How does a binder grip a surface where greasy side chains sit among charged ones? This site on a Barstar family protein is largely helical, with an adjoining strand and loop. Its leucine, valine and phenylalanine side chains offer nonpolar surface to bury, but covering them also brings a binder against glutamates, glutamines and an arginine, which need water or a polar partner.

Target sequence: MWAPYDSQGRAAWLDLTTRAWRVPTPRPDRSGGEYHLDGRFVTDVPGLHCAIAEALLGPGRYFGREWNAFKDCLCGGFGVAPPFTLTWHDSEVAHRALADVVEDPEGQLSYFEEIVQLLERRGVTVVLR

Starting nanobody sequence: DVQLVESGGGVVQPGGSLRLSCVASGYISGIRYLGWYRQAPGKEREKVAHIFHKHLIGYADSAKGRFTISRDESKNTVYLQMNSLRPEDTAAYYCRARNGYSYDSYWGQGTLVTVSS

Predicted starting complex, target first:
Amino acid sequence: MWAPYDSQGRAAWLDLTTRAWRVPTPRPDRSGGEYHLDGRFVTDVPGLHCAIAEALLGPGRYFGREWNAFKDCLCGGFGVAPPFTLTWHDSEVAHRALADVVEDPEGQLSYFEEIVQLLERRGVTVVLR
Amino acid sequence: DVQLVESGGGVVQPGGSLRLSCVASGYISGIRYLGWYRQAPGKEREKVAHIFHKHLIGYADSAKGRFTISRDESKNTVYLQMNSLRPEDTAAYYCRARNGYSYDSYWGQGTLVTVSS
Repeated sequence: MWAPYDSQGRAAWLDLTTRAWRVPTPRPDRSGGEYHLDGRFVTDVPGLHCAIAEALLGPGRYFGREWNAFKDCLCGGFGVAPPFTLTWHDSEVAHRALADVVEDPEGQLSYFEEIVQLLERRGVTVVLR
Repeated sequence: DVQLVESGGGVVQPGGSLRLSCVASGYISGIRYLGWYRQAPGKEREKVAHIFHKHLIGYADSAKGRFTISRDESKNTVYLQMNSLRPEDTAAYYCRARNGYSYDSYWGQGTLVTVSS
């Protein structure tokens, strides 16, 4: 559903999923699983977060809408926690599209690369395809 | 515990080419970042190019279209192919490696590139 929207529409999708699923009764976290991310439509930051949530929890689910919320979700309480394995299919799409997007203006990596680094440092095995 | 040794620097005329090499040894299995940096006299060290997570490549604007970073995993070596060299590319060039699982970072000793007639 989110894939055909522009960045603002994808951000609105993330806001709706935040209101629907960031609600006070968290499920116990799963860990140790294997997940597959469809990277074909990861062309901007909102799309990256939509795709991650969909890969980990399913369509219409929430796993952070931006950098800080995503970091918080990796600490647990949102349905999935490290360790786990994430296979990112068509990852070159995000690599190219986010090449000039940086979270820290003095950073050495693109936003996509920083997401991959964060995942690995938190105990996620990331396989880029 | 990670050692980086650069080579391939030298003196070349404008428009010329050089290929830098950086051989990595030691406990390199956790290394996720390999990059080339340079420092010209009186300037701060700056990134030129990097490889992250085996094949994700980024370039500084000054290097795009002229420089190519690559690696040979069988030799634990990262290269910087520098073409169409200009006098402003004159600098000490440094190899950098970073662990993907910790904040450990390592630098080579540097290799000098001089572009002049």

All structures here are computed, so every effect on binding is a prediction rather than a measurement. Numbering runs sequentially along each chain and follows no antibody scheme.

In the starting model, the binder's CDR2 covers the nonpolar patch, CDR1 reaches target Leu109 and Glu120, CDR3 meets target Arg121, and framework residues hydrogen-bond to target Gln108. Each candidate is a mutation of the parent, meaning the best design so far.

## Candidate 1: His53Tyr

In the His53Tyr variant, predicted recognition of the target is far poorer than in the parent. His53, in CDR2, rests against target Val116 and Leu128 and hydrogen-bonds to Glu120. With tyrosine, no reliable binding arrangement emerges. The longer ring may be unable to fit the nonpolar surface while placing its polar group by the glutamate.

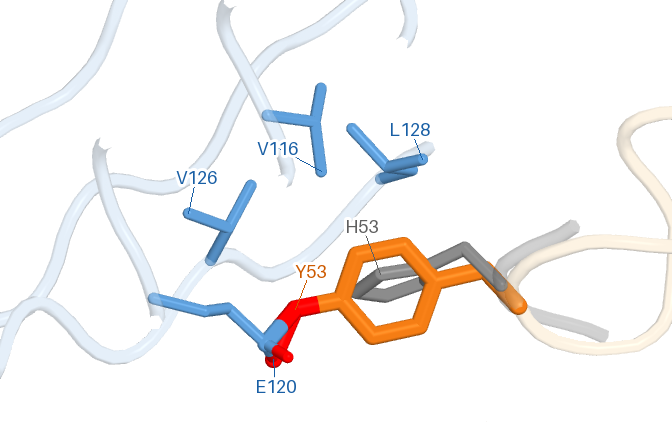
His53Tyr, with the old side chain in gray, the new one in orange, and target Val116, Glu120, Val126 and Leu128 in blue. Only one of the repeated predictions is pictured each time, with dashes for its possible hydrogen bonds; the text follows the consensus of the predictions, so the two can differ.

## Candidate 2: His53Arg

His53Arg has essentially no effect on predicted binding. Arginine keeps the packing against target Val116 and Leu128, forms a salt bridge with Glu120 and hydrogen-bonds to the Val126 backbone, while binder His55 loses contact with target Leu128. That loss, or the cost of ordering a flexible side chain, may cancel the gains. His53 stays.

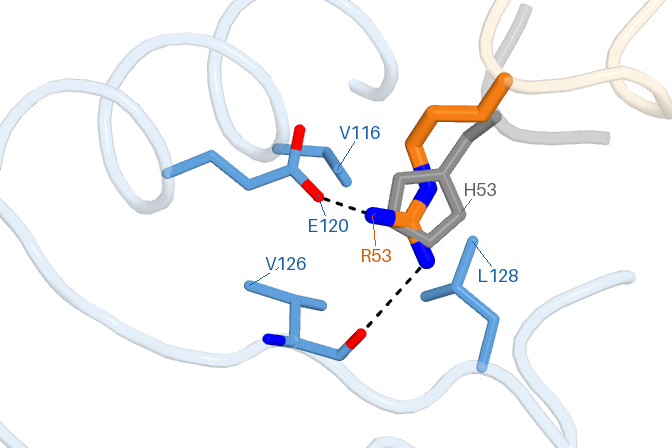
His53Arg beside target Val116, Glu120, Val126 and Leu128.

## Candidate 3: His53Asn

The His53Asn variant shows greatly reduced binding in the prediction, and its placement on the target is uncertain. Asparagine can donate hydrogen bonds, but it is probably too small to reach target Glu120 while covering Val116 and Leu128, as histidine and arginine both do.

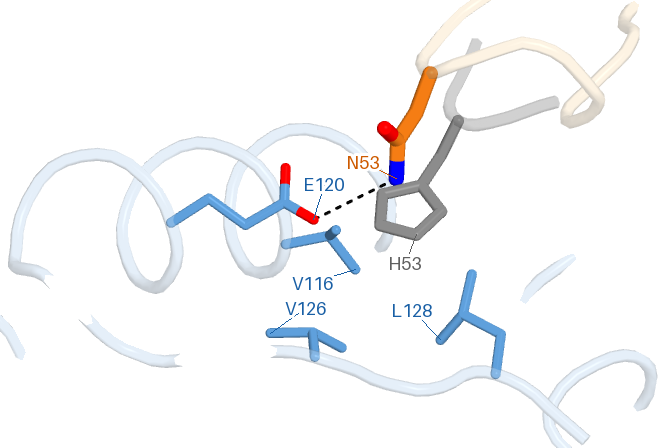
His53Asn with target Val116, Glu120, Val126 and Leu128.

## Candidate 4: Asn99Trp

It seems from the model that the Asn99Trp variant binds less strongly than the parent. Asn99, in CDR3, hydrogen-bonds through its backbone to target Arg121, whereas tryptophan finds no lasting contact. Binder Tyr101 and Tyr103 gain interactions with target Glu120 and Arg121, respectively, but binder His55 leaves target Leu128. Losing a backbone bond through a side-chain change suggests that the loop shifts.

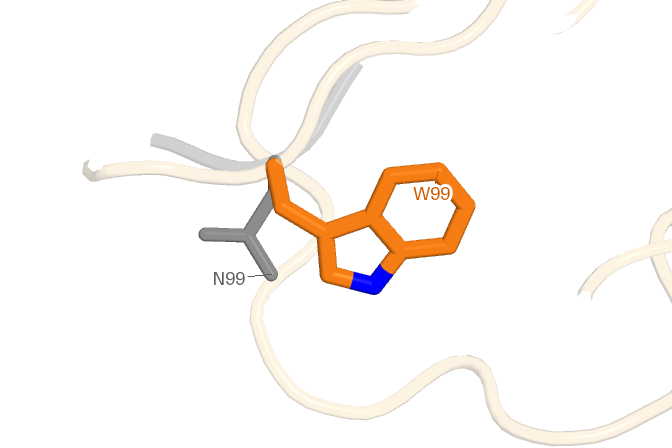
Asn99Trp, with no target residue near enough to be drawn.

## Candidate 5: Phe52Trp

What Phe52Trp does, basically, is sharply reduce predicted binding. Phe52, in CDR2, lies against target Leu109, Glu113, Val116 and Gln117. The tryptophan variant yields no trustworthy complex, perhaps because the space along this helix is too closely matched to a phenyl ring to accept an indole.

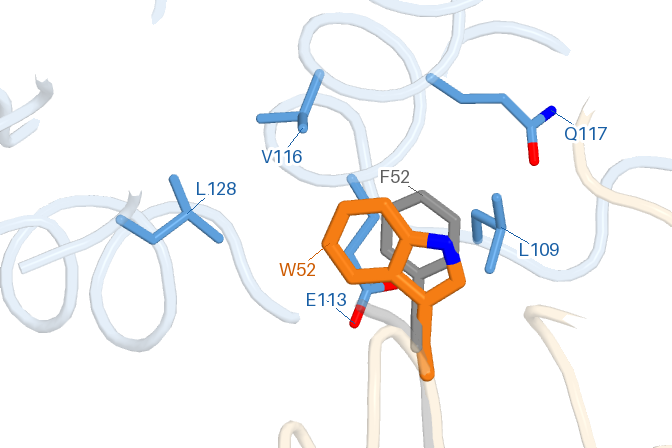
Phe52Trp among target Leu109, Glu113, Val116, Gln117 and Leu128.

## Candidate 6: Ser102Thr

In the Ser102Thr variant, modelled recognition is poorer than in the parent. The backbone hydrogen bond from this CDR3 position to target Arg121 disappears, as does that from binder Asn99. Binder Tyr103 gains contact with target Gln117, and binder Arg98 no longer sits near the like charge of Arg121, but neither compensates. Threonine's branching may favor a different loop shape.

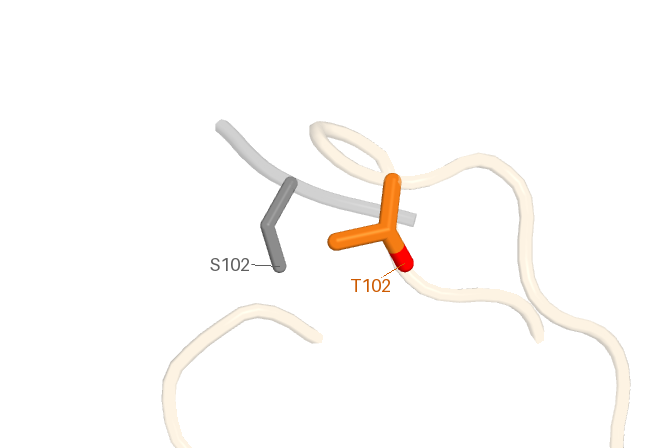
Ser102Thr, with no target residue within drawing range.

## Candidate 7: Leu56Asp

Leu56Asp is predicted to weaken binding severely. Leu56, in CDR2, nestles against target His95, Phe112, Glu113 and Leu128, and the aspartate variant cannot be placed with confidence. A carboxylate here would probably have to shed water beside nonpolar groups while facing the negative charge of Glu113.

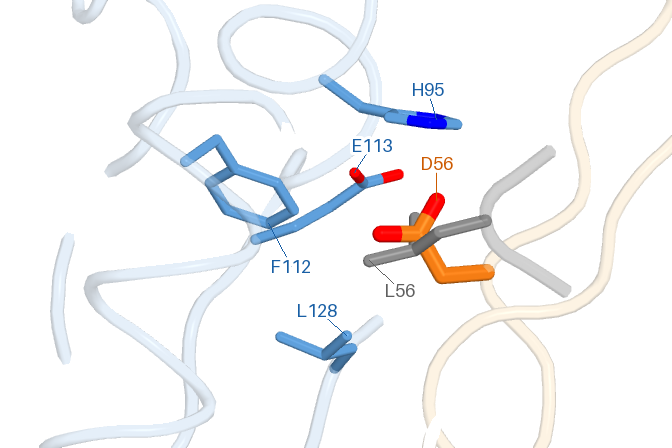
Leu56Asp with target His95, Phe112, Glu113 and Leu128.

## Candidate 8: Tyr103Leu

The Tyr103Leu variant shows improved computed binding and becomes the parent. Tyrosine at this CDR3 position leans on target Arg121, while leucine also touches Gln117. Binder Tyr101 now packs against target Glu120 and makes a backbone hydrogen bond to Arg121, replacing those from binder Asn99 and Ser102. Binder Arg98 also ends up farther from Arg121. The smaller aliphatic side chain may let the loop settle with less repulsion.

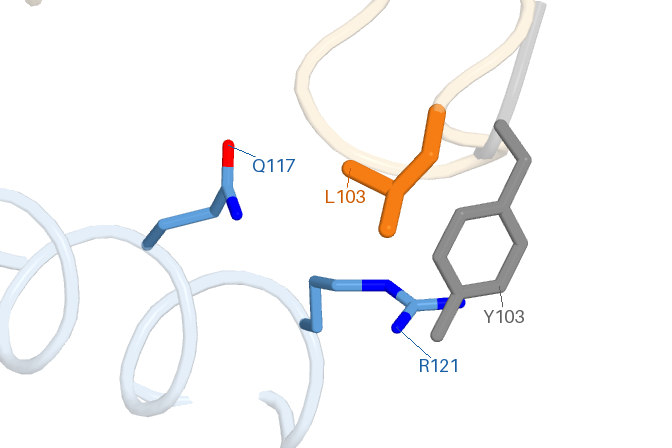
Tyr103Leu beside target Gln117 and Arg121.

## Candidate 9: Leu103Phe

The Leu103Phe variant seems, as modelled, to bind less strongly than its new parent. Phenylalanine still touches target Arg121 but gives up Gln117, and binder Tyr101 loses its backbone bond to Arg121. This resemblance to tyrosine suggests that the drawback is the flat ring more than the hydroxyl.

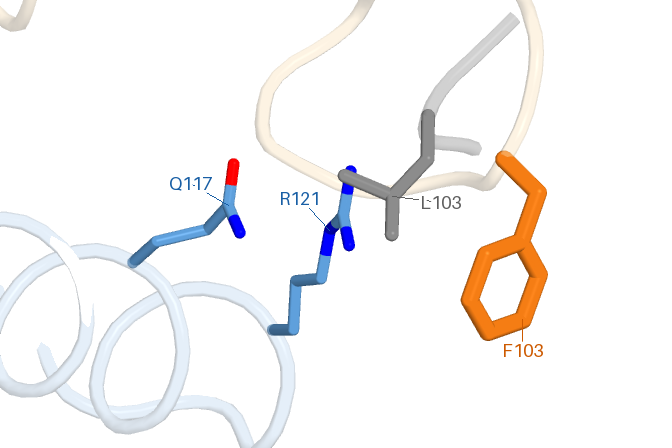
Leu103Phe beside target Gln117 and Arg121.

## Candidate 10: Phe52Tyr

In essence, Phe52Tyr cuts predicted binding drastically. Tyrosine retains the contacts with target Leu109, Glu113, Val116 and Gln117, and the only loss is between binder His53 and target Leu128. The contacts do not explain so large a drop, though burying an unpaired hydroxyl could contribute.

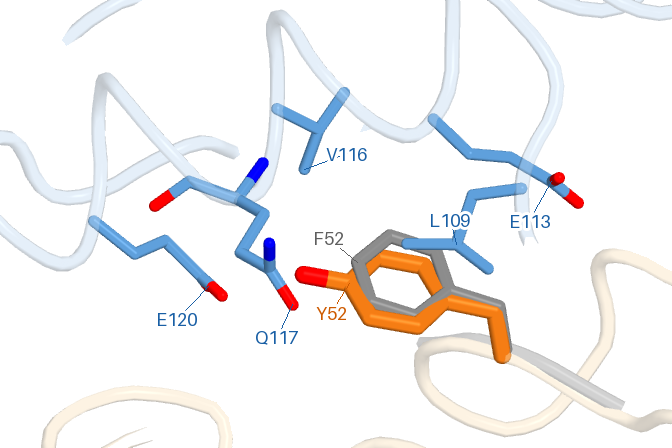
Phe52Tyr among target Leu109, Glu113, Val116, Gln117 and Glu120.

## Candidate 11: Leu56His

In the Leu56His variant, computed recognition is much poorer than in the parent. Leucine's fit against target His95, Phe112 and their neighbors gives way to an uncertain arrangement. Together with the aspartate result, this suggests a need for nonpolar, leucine-like shape that goes beyond avoiding negative charge.

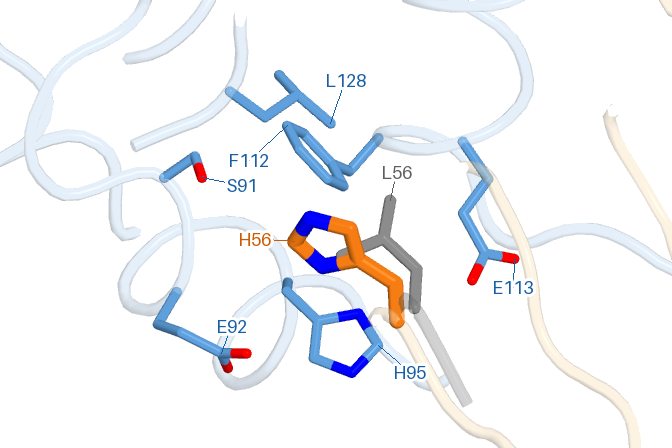
Leu56His with target Ser91, Glu92, His95, Phe112, Glu113 and Leu128.

## Candidate 12: Phe52Val

Phe52Val greatly weakens predicted binding and leaves no dependable model of the complex. Valine is nonpolar but probably too short to span the surface from target Leu109 to Gln117. With larger, hydroxylated and smaller replacements all faring badly, the position appears to select phenylalanine's particular size and chemistry.

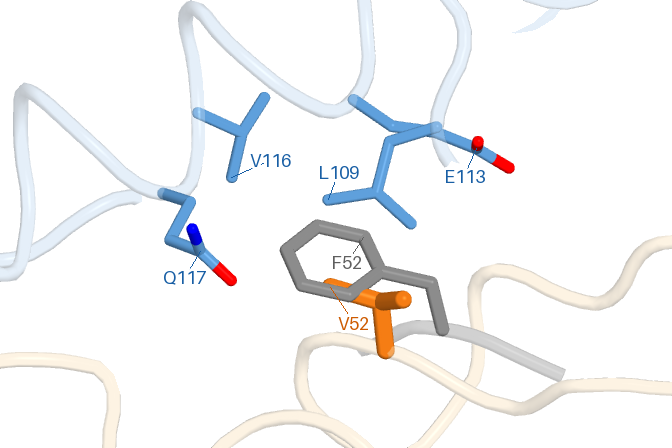
Phe52Val among target Leu109, Glu113, Val116 and Gln117.

## Candidate 13: Tyr33Arg

The Tyr33Arg variant shows far weaker modelled binding. Arginine keeps this CDR1 position's contact with target Leu109 and adds a salt bridge to Glu113 and a hydrogen bond to the Gln108 backbone. However, binder Lys47 loses its bond to that backbone, and binder Phe52 trades target Leu109 and Gln117 for Phe112 and Leu128. The new polar pairs may not repay the cost of stripping water from the charges.

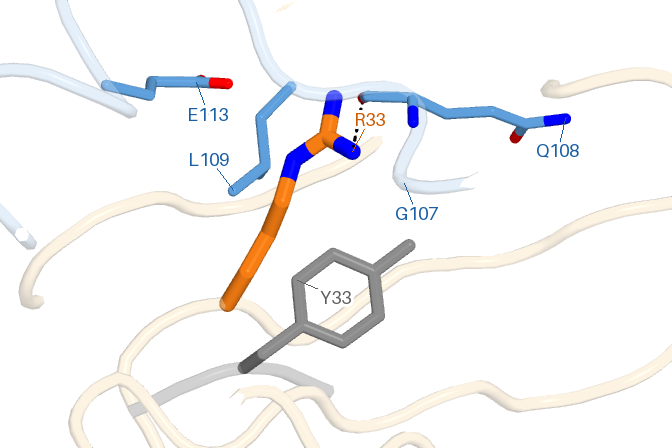
Tyr33Arg with target Gly107, Gln108, Leu109 and Glu113.

## Candidate 14: Leu103His

It appears from the prediction that the Leu103His variant binds less strongly than the parent. Histidine replaces packing against target Gln117 and Arg121 with a hydrogen bond to Arg121, and a backbone bond to that arginine passes from binder Tyr101 to Ser102. Aliphatic packing seems to suit this spot better than any ring tried.

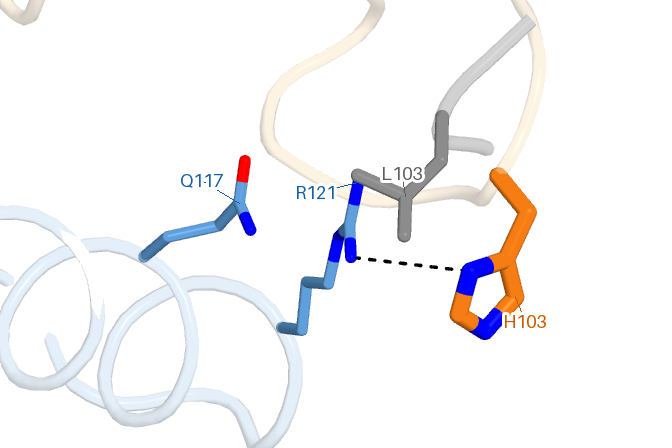
Leu103His beside target Gln117 and Arg121.

## Candidate 15: Arg96Tyr

What Arg96Tyr does is boost predicted binding by a wide margin, making this candidate the parent. Arg96, at the base of CDR3, only grazes target Gln108, whereas tyrosine packs against it. A neutral ring plausibly gives the glutamine a better resting surface than a flexible cation does.

The wider interface adjusts too, which may contribute. Binder Tyr33 gains contact with target Glu113, binder His50 hydrogen-bonds to target His95, and binder Phe52 exchanges target Leu109 for Phe112. Hydrogen bonds from binder Lys47 and Ile57 are lost.

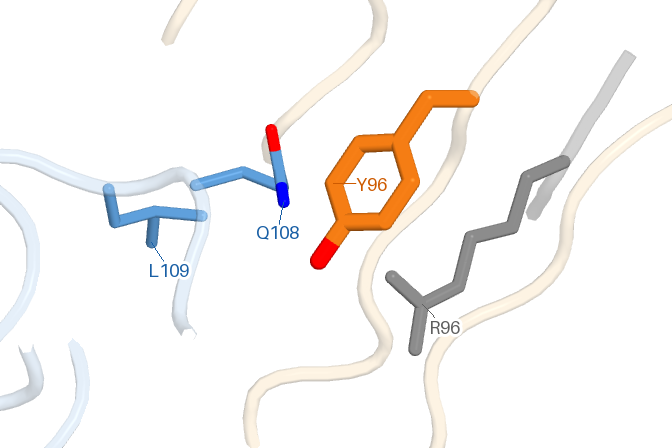
Arg96Tyr next to target Gln108 and Leu109.

## Candidate 16: Arg32Gly

In the Arg32Gly variant, predicted recognition is about equal to that of the parent. The salt bridge from this CDR1 position to target Glu120 vanishes, and glycine merely brushes Gln117. The bridge apparently adds little, perhaps because water serves these charges nearly as well. The parent keeps Arg32.

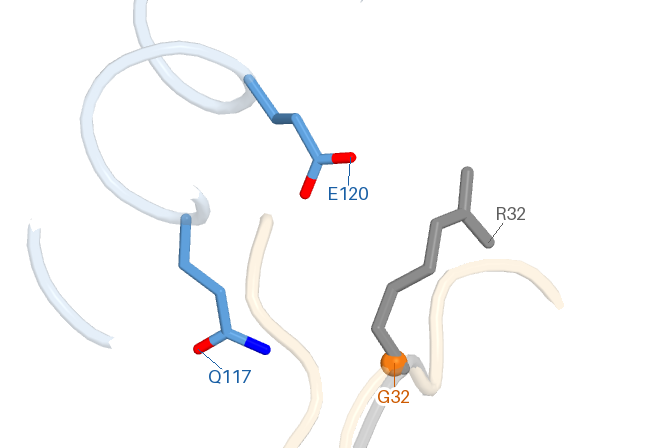
Arg32Gly near target Gln117 and Glu120.

## Candidate 17: Arg98Lys

Arg98Lys has no appreciable effect on computed binding. In the current parent, this CDR3 arginine lies against target Leu109 and pairs with Glu114. Lysine keeps the packing without the salt bridge, while binder Gly100 gains a backbone hydrogen bond to target Gln117. The bridge may be minor, or the new bond may offset its loss. Arg98 stays.

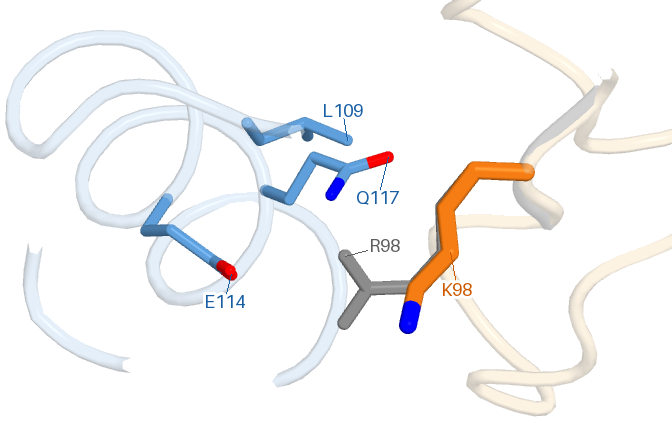
Arg98Lys with target Leu109, Glu114 and Gln117.

## Candidate 18: Tyr33Trp

The Tyr33Trp variant shows reduced predicted binding. Tryptophan holds on to target Leu109 but not Glu113. Binder Tyr37, His50 and Phe52 lose their respective contacts with target Gln108, His95 and Gln117, although binder Arg32, Tyr101 and Leu103 gain others. Since arginine also fares poorly, the position seems to prefer an aromatic ring of tyrosine's size.

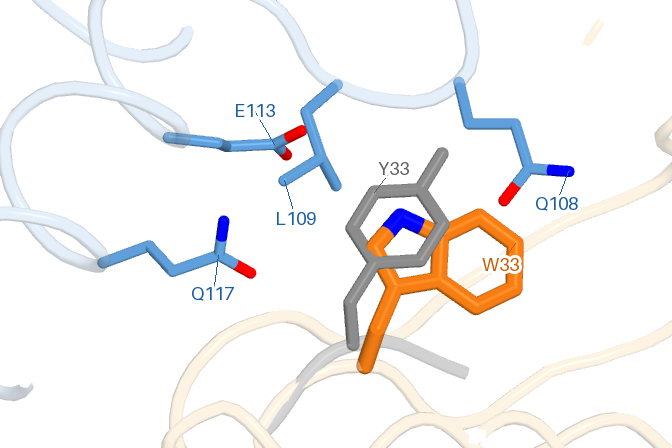
Tyr33Trp with target Gln108, Leu109, Glu113 and Gln117.

## What the predictions favor

The best design carries Arg96Tyr + Tyr103Leu and is predicted to bind far better than the starting nanobody, with a confidently modelled interface.

Final sequence: DVQLVESGGGVVQPGGSLRLSCVASGYISGIRYLGWYRQAPGKEREKVAHIFHKHLIGYADSAKGRFTISRDESKNTVYLQMNSLRPEDTAAYYCYARNGYSLDSYWGQGTLVTVSS

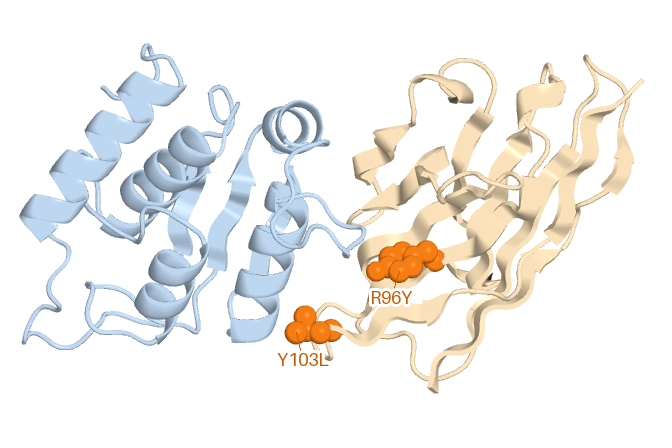
The final complex, with the target in pale blue, the binder in pale orange, and the Arg96Tyr + Tyr103Leu side chains as orange spheres.

The predictions favor a closely fitted CDR2 at the center of the interface. Binder position 52 wants phenylalanine over the target helix around Phe112 and Val116, and position 56 wants leucine against target His95 and Phe112. Position 53 accepts histidine or arginine, each able to cover target Val116 and Leu128 while engaging Glu120.

Around that center, the models prefer neutral packing: tyrosine at binder position 33 against target Leu109 and Glu113, tyrosine at 96 against target Gln108, and leucine at 103 against target Arg121. The salt bridges from binder Arg32 and Arg98 each appear dispensable when removed singly.

The changes to avoid are resizing or hydroxylating binder Phe52, polar residues at 56, tyrosine or asparagine at 53, arginine or tryptophan at 33, and rings at 103. Added bulk at 99 or 102 also lowers predicted binding in the starting loop. On this target, the predictions reward side chains that fit the surface more than they reward extra charge pairs.